Student: The target is a Sushi domain from rat zona pellucida sperm-binding protein 3 receptor. Its site spans several strands and their neighbouring loops, and the binder is an antibody Fv, numbered sequentially along each chain.

Target: ATCEPPPVINNGKHSGREEDLYTYGSMVIYSCDPSYTLFGNASIVCTVVNKTVGVWSPHPPACEK

Starting design: VH: QVQLVQSGAEVKKPGSSVKVSCKASGYTFNNYEIHWVRQAPGQGLEWMGEIIPGFDFTDYNQRFKGRVTITADESTSTAYMELSSLRSEDTAVYYCAREHYVGGELENIWGQGTLVTVSS VL: DIVMTQTPLSLSVTPGQPASISCRSSQSLYYYGEYKLLHWYLQKPGQSPQLLIYEASNRASGVPDRFSGSGSGTDFTLKISRVEAEDVGVYYCMQTYKKPYTFGQGTKLEIK

This is the structural model for those sequences.
Amino acid sequence: ATCEPPPVINNGKHSGREEDLYTYGSMVIYSCDPSYTLFGNASIVCTVVNKTVGVWSPHPPACEK
Amino acid sequence: QVQLVQSGAEVKKPGSSVKVSCKASGYTFNNYEIHWVRQAPGQGLEWMGEIIPGFDFTDYNQRFKGRVTITADESTSTAYMELSSLRSEDTAVYYCAREHYVGGELENIWGQGTLVTVSS
Amino acid sequence: DIVMTQTPLSLSVTPGQPASISCRSSQSLYYYGEYKLLHWYLQKPGQSPQLLIYEASNRASGVPDRFSGSGSGTDFTLKISRVEAEDVGVYYCMQTYKKPYTFGQGTKLEIK
């Protein structure tokens, strides 16, 4: 199973590319735009639920002032 | 089985530096978070910073600004924490910990701890 | 920095009786309106900390079901339905909502 591309977050970006294939164990790291503070986990990992569904875990961070 | 094995206890003088190692085994070292946490005698836990080997990513608790450096050697699967300009209040047990989500569940494994004693 | 305040700081419990530990954060630990980045650890005497509960209410692998976590916003609770001798140690809450990550000051649990 594969994950969809990592979620886009407001005021930030992630290390992955749109064209990449995201499989079990794939990791991306988020960063916030200048002047924004990162809340939550900077990294997320593609995991598999019930052997068929790829999900990002735990969840993307938020970027806020 | 996943293990984090740390280097042995150290006794240091004020003003010197210490470098604690944390050797990982039982998993692929890259792309897993390694955190460093310390505990002064009889006190609580204090997060020092983290590294994600393979991603060129480090982040530090600003309380240690300029004194802590966290690195990793991918070829030996070993993370390092170096604390410089040591003071007596840096006497503590220093832990490394791996944190990672597997199958939607958080896995968290800690090293055995390394006592660093700073005294003149 | 987010301050995590635990109460009580120590507990003495008769085996078989319940225990409850509170953790209050200086600001809300929710994001996306749903996720709670509050975790509970146990440090048994002479040992490294071990994860008990992650994200407020999820038991880590191998943790007995007598441990449960709950709470939201700024107020979180760890409950032990029937305390056993092996539960002795210091319990810490930890937030990973905003760096630097911070722990509560700890709650020491002893057997009466």

Tutor: Every structure and outcome here is a computed prediction, with no experimental check.

Student: What happens with heavy-chain F55H and light-chain Y32R/K98G?

Tutor: Predicted binding is reduced. Originally, heavy-chain Phe55 rests on target Met27 and Ile29, light-chain Tyr32 hydrogen-bonds to target Pro61's backbone, and light-chain Lys98 meets target Phe39. The variant cannot be placed reliably, so its contacts are unknown.

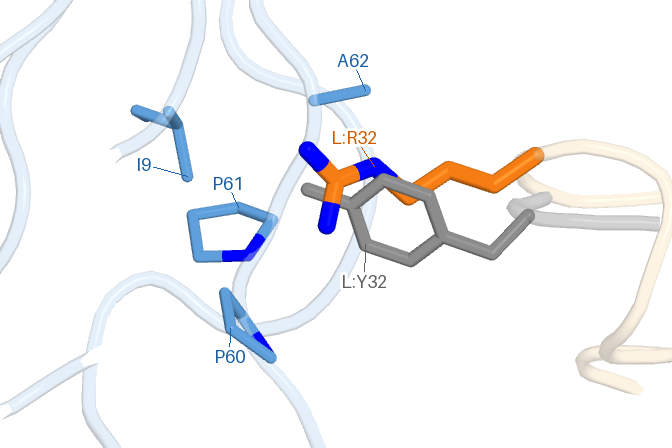
Light-chain Y32R near target Pro60 and Pro61, with the old side chain gray, the new orange and target residues blue. Dashes in these pictures mark polar contacts in a single prediction; the text follows the consensus of the predictions, so the two can differ.

Student: And heavy-chain V102D with light-chain K98A?

Tutor: This is a far better predicted binder and becomes the running best. Heavy-chain Val102 only grazes target Tyr24, whereas aspartate packs and hydrogen-bonds there, plausibly suiting the tyrosine's hydroxyl. Light-chain Ala98 still touches target Phe39.

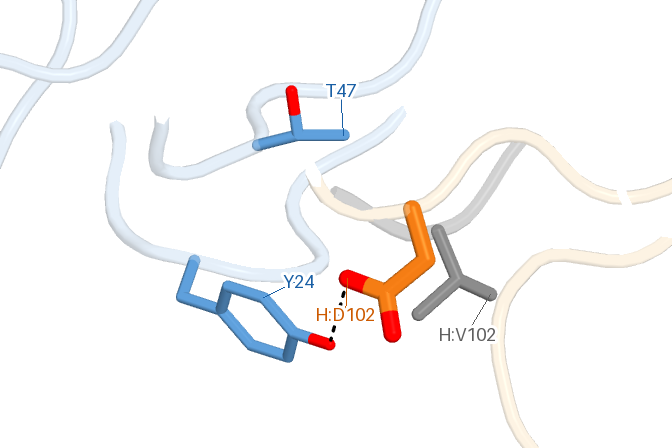
Heavy-chain V102D near target Tyr24 and Thr47.

Student: What about heavy-chain F55L with light-chain Y31H/Y35K?

Tutor: The modelled interaction gets much weaker, with no dependable pose. The swaps remove three interface rings, including light-chain Tyr31, which hydrogen-bonds to the target backbone at His59 and Pro60, and light-chain Tyr35, which bonds to target His59.

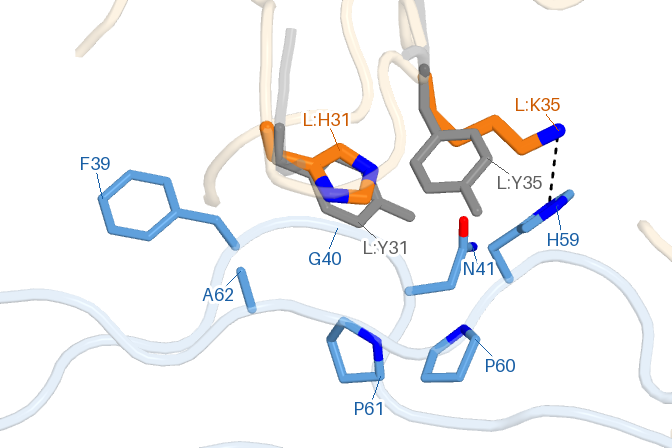
Light-chain Y31H/Y35K near target His59, Pro60 and Pro61.

Student: How does heavy-chain N31F with light-chain Y31R/Y35V fare?

Tutor: It is a poorer predicted binder. Heavy-chain Phe31 still meets target Met27, and light-chain Arg31 keeps the bond to target Pro60. Both light-chain positions lose their bonds to target His59, which may explain the decline.

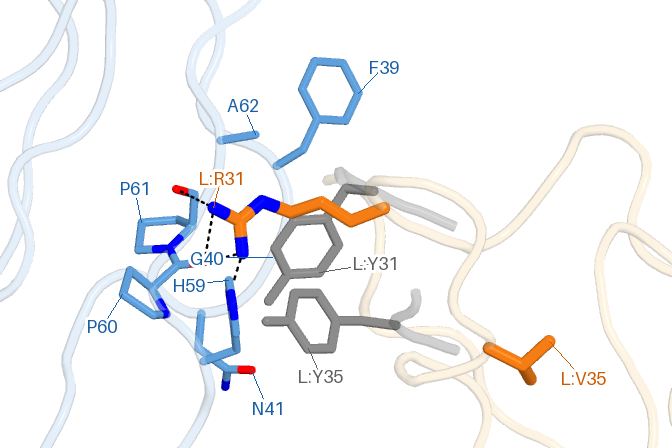
Light-chain Y31R/Y35V near target His59, Pro60 and Ala62.

Student: And light-chain E55L/Y97L?

Tutor: Predicted binding is greatly reduced. Beforehand, light-chain Glu55 skims target Pro58, while light-chain Tyr97 lies against target Phe39 and shares a backbone hydrogen bond with target Gly40. The new pose is too uncertain to reveal the cause.

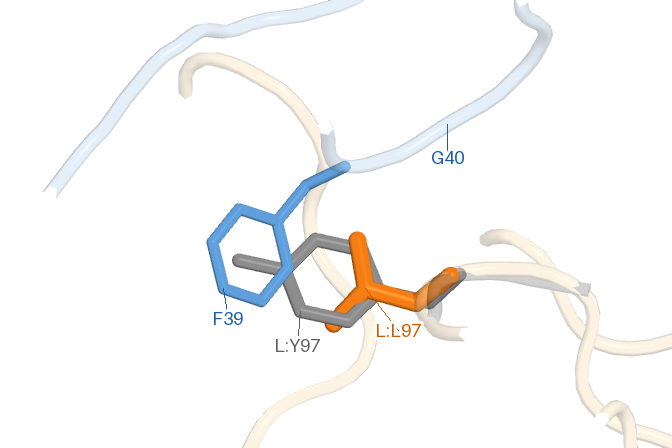
Light-chain Y97L near target Phe39 and Gly40, overlaid on the earlier design's pose.

Student: What does light-chain T96Q/Y97I do?

Tutor: It is predicted to weaken binding. Light-chain position 96 stays marginal, and Ile97 on that chain preserves both tyrosine contacts. Perhaps a branched side chain fits target Phe39 less well than a flat ring.

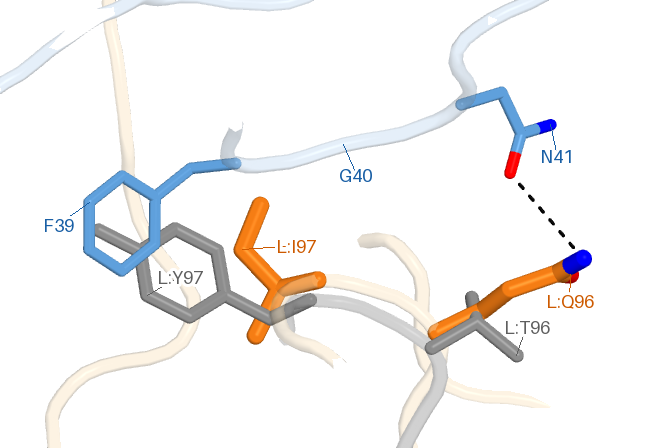
Light-chain T96Q/Y97I near target Phe39, Gly40 and Asn41.

Student: And the trial with heavy-chain Y32K and light-chain A98K?

Tutor: Predicted binding is improved, and both swaps carry forward. Heavy-chain position 32 still only brushes target Met27, and the restored light-chain lysine offers target Phe39 a longer side chain. Heavy-chain His100 also regains target Val45, but neither swap can take sole credit.

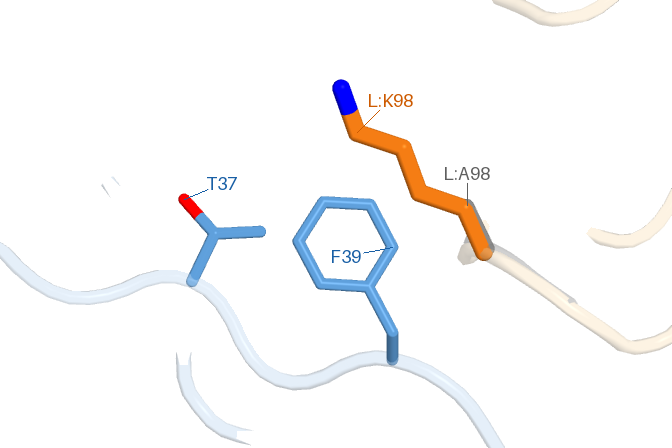
Light-chain A98K near target Thr37 and Phe39.

Student: What comes of heavy-chain N31Y/H100V?

Tutor: It is expected to be a much weaker binder. Tyrosine meets target Met27 as asparagine does, while valine loses histidine's contact with target Val45. Either the added bulk or the lost contact could matter.

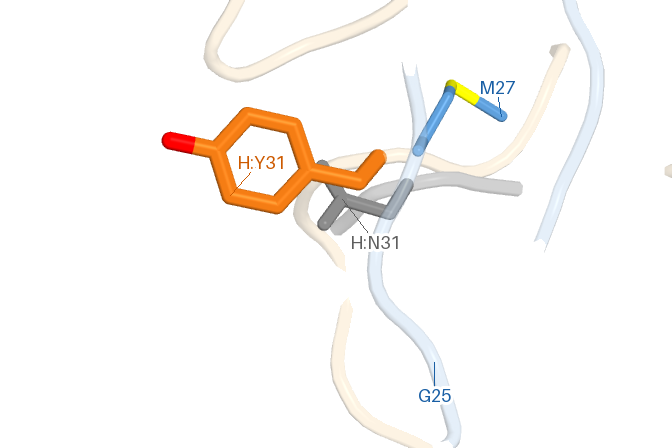
Heavy-chain N31Y near target Gly25 and Met27.

Student: And heavy-chain F55H/N108S?

Tutor: Predicted binding is essentially unchanged, so the running best stands. Histidine's ring seems to replace phenylalanine's adequately against target Met27 and Ile29. Heavy-chain position 108 makes no lasting contact either way.

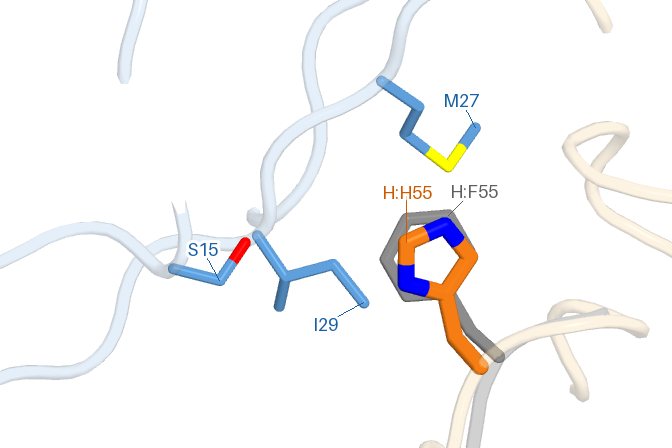
Heavy-chain F55H near target Met27 and Ile29.

Student: What about heavy-chain D102Y with light-chain Y31R/L37K?

Tutor: That is a far poorer predicted binder. Light-chain Arg31 gains a salt bridge to target Glu64, and light-chain Lys37 a hydrogen bond to target Asn41. However, heavy-chain position 102 loses its bonds to target Tyr24 and Thr47, and heavy-chain Gly103 also releases that threonine. Those losses may outweigh the gains.

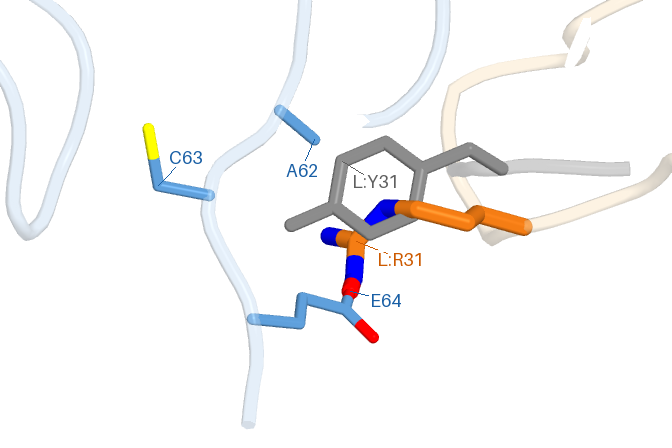
Light-chain Y31R near target Ala62 and Glu64.

Student: And heavy-chain N31D with light-chain Y35H?

Tutor: The modelled interaction weakens sharply. Light-chain His35 still contacts target His59, but heavy-chain Asp31 hardly reaches target Met27, perhaps because charge suits that nonpolar neighbour poorly. Heavy-chain Asp102 also loses its bond to target Thr47.

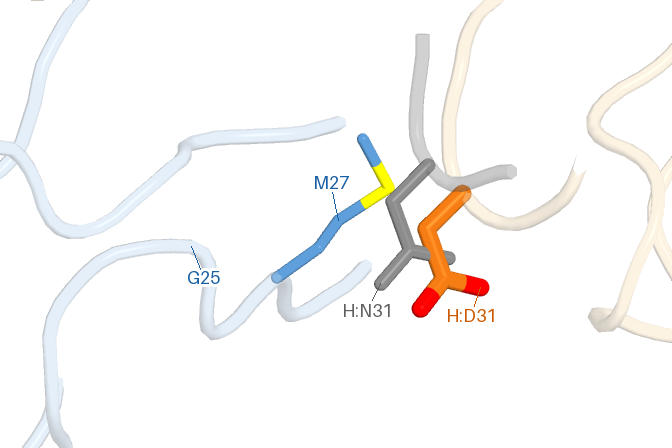
Heavy-chain N31D near target Gly25 and Met27.

Student: How about light-chain Y35F/T96N?

Tutor: Predicted binding stays about level, and neither swap is kept. Phenylalanine loses tyrosine's contact with target His59, while asparagine adds a hydrogen bond to target Asn41, possibly offsetting it.

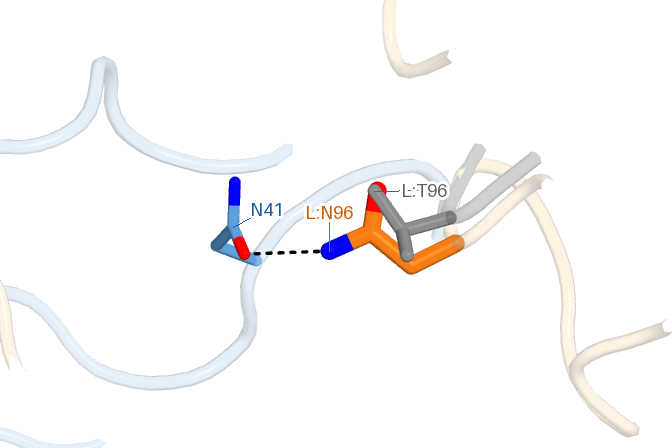
Light-chain T96N near target Asn41.

Student: And heavy-chain Y101S with light-chain Y35H?

Tutor: These are predicted to weaken binding greatly. Both positions keep their partners, and serine even adds a hydrogen bond to target Ser57. The cost may be indirect: heavy-chain Asp102 loses its packing with target Tyr24 and bond to Thr47, and light-chain Leu37 leaves target Gly40.

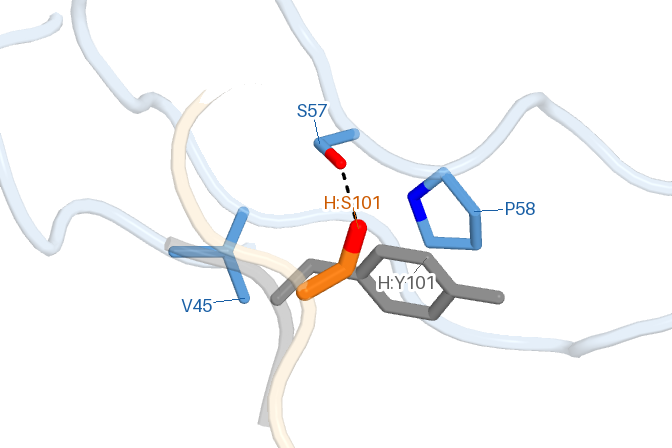
Heavy-chain Y101S near target Ser57 and Pro58.

Student: What follows from heavy-chain F55L/H100V with light-chain Y31F?

Tutor: Predicted binding hardly changes, so the running best stays. Leucine still covers target Met27 and Ile29, and valine again loses target Val45. Light-chain position 31 trades target Ala62 for Gly40, His59 and Pro61. Either that compensates, or the heavy-chain histidine matters little.

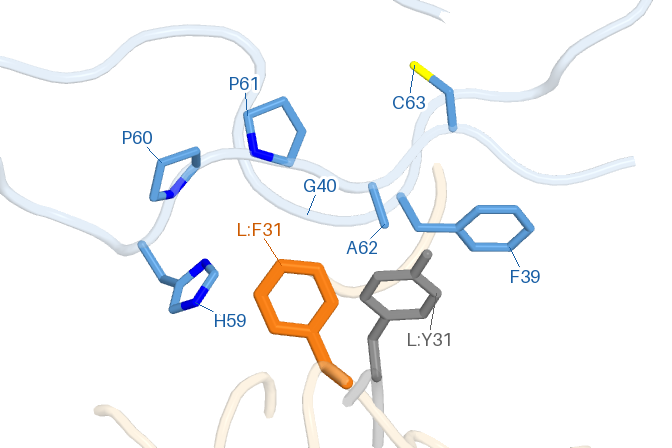
Light-chain Y31F near target Gly40, His59 and Pro61.

Student: And heavy-chain I52N/F55V?

Tutor: A much weaker binder is expected. Contacts with target Met27 and Ile29 persist, so they do not explain it. Polar asparagine and short valine may simply cover this hydrophobic patch less well.

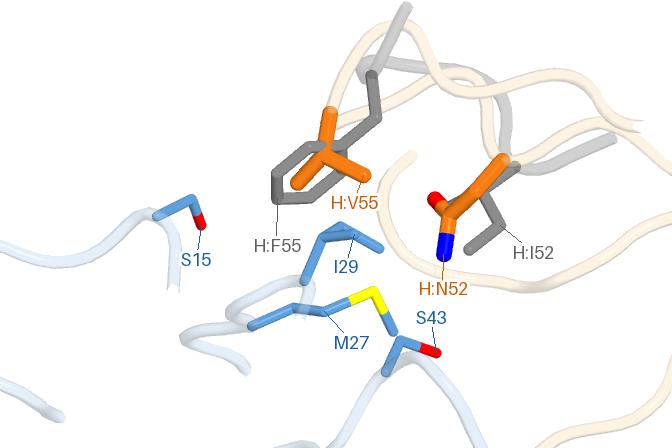
Heavy-chain I52N/F55V near target Met27 and Ile29.

Student: What about heavy-chain F57W/Y101H with light-chain Y31L?

Tutor: The modelled interaction gets stronger, making this the running best. The larger tryptophan reaches target Ala42 as well as Ile29, histidine retains target Ser57 and Pro58, and leucine touches target Phe39 besides Ala62. Heavy-chain Glu33 gains a bond to target Asn41. Broader nonpolar packing may help, though no swap is tested alone.

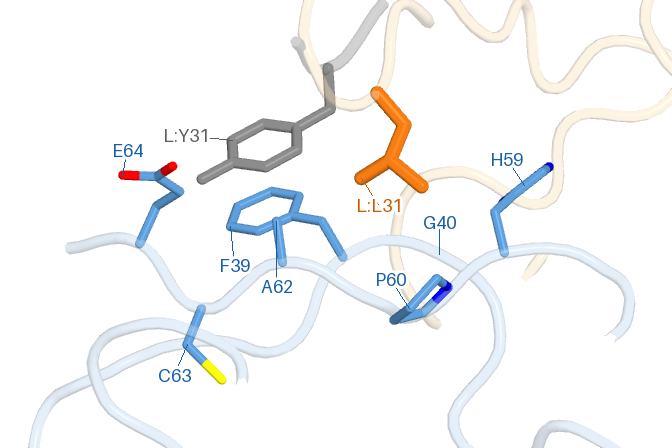
Light-chain Y31L near target Phe39 and Ala62.

Student: And heavy-chain F55G with light-chain Y35L?

Tutor: Predicted binding falls steeply. Leucine keeps contact with target His59, but glycine, lacking a side chain, loses target Met27 and scarcely reaches Ile29, probably leaving that patch exposed. Heavy-chain Asp102's bond to target Thr47 also disappears.

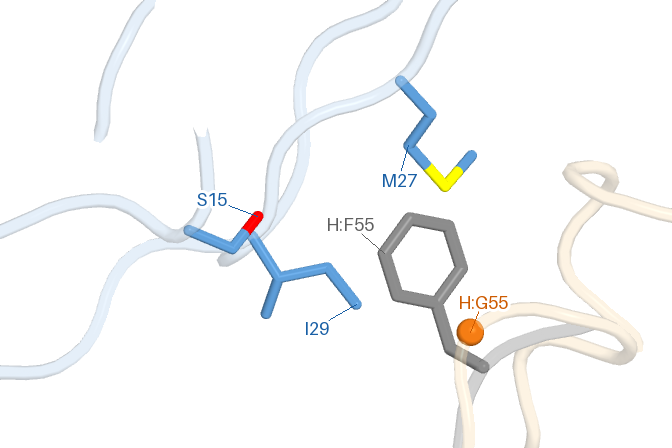
Heavy-chain F55G near target Met27 and Ile29.

Student: How does heavy-chain E33R with light-chain Y97V fare?

Tutor: It is a far poorer predicted binder. Valine keeps tyrosine's contacts, while arginine retains target Ser43 but loses Asn41. Other heavy-chain contacts with target Tyr24, Ile29 and Val45 are lost too, suggesting that the longer, oppositely charged residue may disturb the fit.

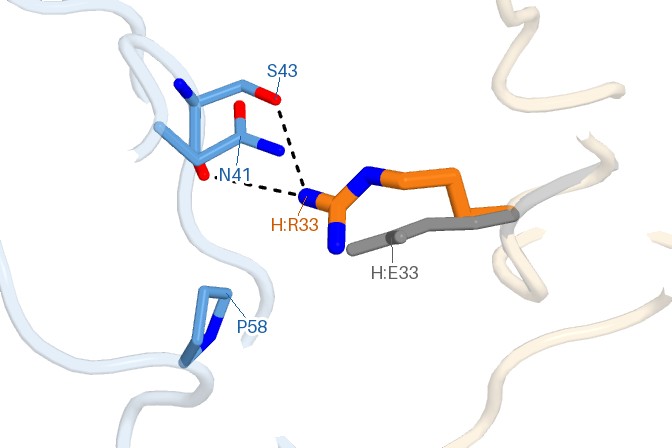
Heavy-chain E33R near target Asn41 and Ser43, with the earlier binder overlaid on the new pose.

Student: Which design is best overall?

Tutor: The one carrying heavy-chain Y32K/F57W/Y101H/V102D and light-chain Y31L, a far better predicted binder than the start.

Its sequence: VH: QVQLVQSGAEVKKPGSSVKVSCKASGYTFNNKEIHWVRQAPGQGLEWMGEIIPGFDWTDYNQRFKGRVTITADESTSTAYMELSSLRSEDTAVYYCAREHHDGGELENIWGQGTLVTVSS VL: DIVMTQTPLSLSVTPGQPASISCRSSQSLYLYGEYKLLHWYLQKPGQSPQLLIYEASNRASGVPDRFSGSGSGTDFTLKISRVEAEDVGVYYCMQTYKKPYTFGQGTKLEIK

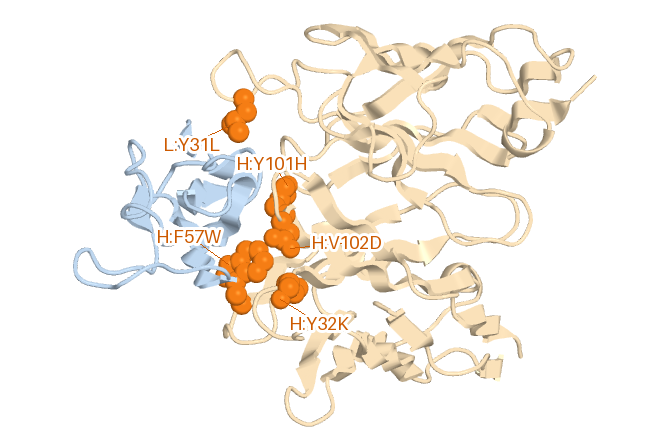
The final complex, with the target pale blue, the binder pale orange and side chains differing from the start as orange spheres.

Student: So what does this target want from a binder?

Tutor: Since swaps always come in groups, each preference is an inference. On the heavy chain, the predictions favor Asp102 for hydrogen bonds to target Tyr24 and Thr47, and Glu33 for target Asn41 and Ser43. They also favor hydrophobic cover around target Met27 and Ile29 from heavy-chain Ile52, Phe55 and Trp57, with leucine or histidine tolerated at 55 in some combinations. A ring at heavy-chain 101 suits target Ser57 and Pro58.

On the light chain, they favor Leu31, Tyr97 and Lys98 around target Phe39, Tyr32 against target Pro61, and Tyr35 beside target His59, where phenylalanine may be tolerable.

They disfavor combinations that put valine or glycine at heavy-chain 55, replace heavy-chain Asn31, Glu33 or Asp102, put arginine at light-chain 31, or remove the six-membered ring at light-chain 35 or 97. An added hydrogen bond or salt bridge need not improve predicted binding when contacts elsewhere are lost.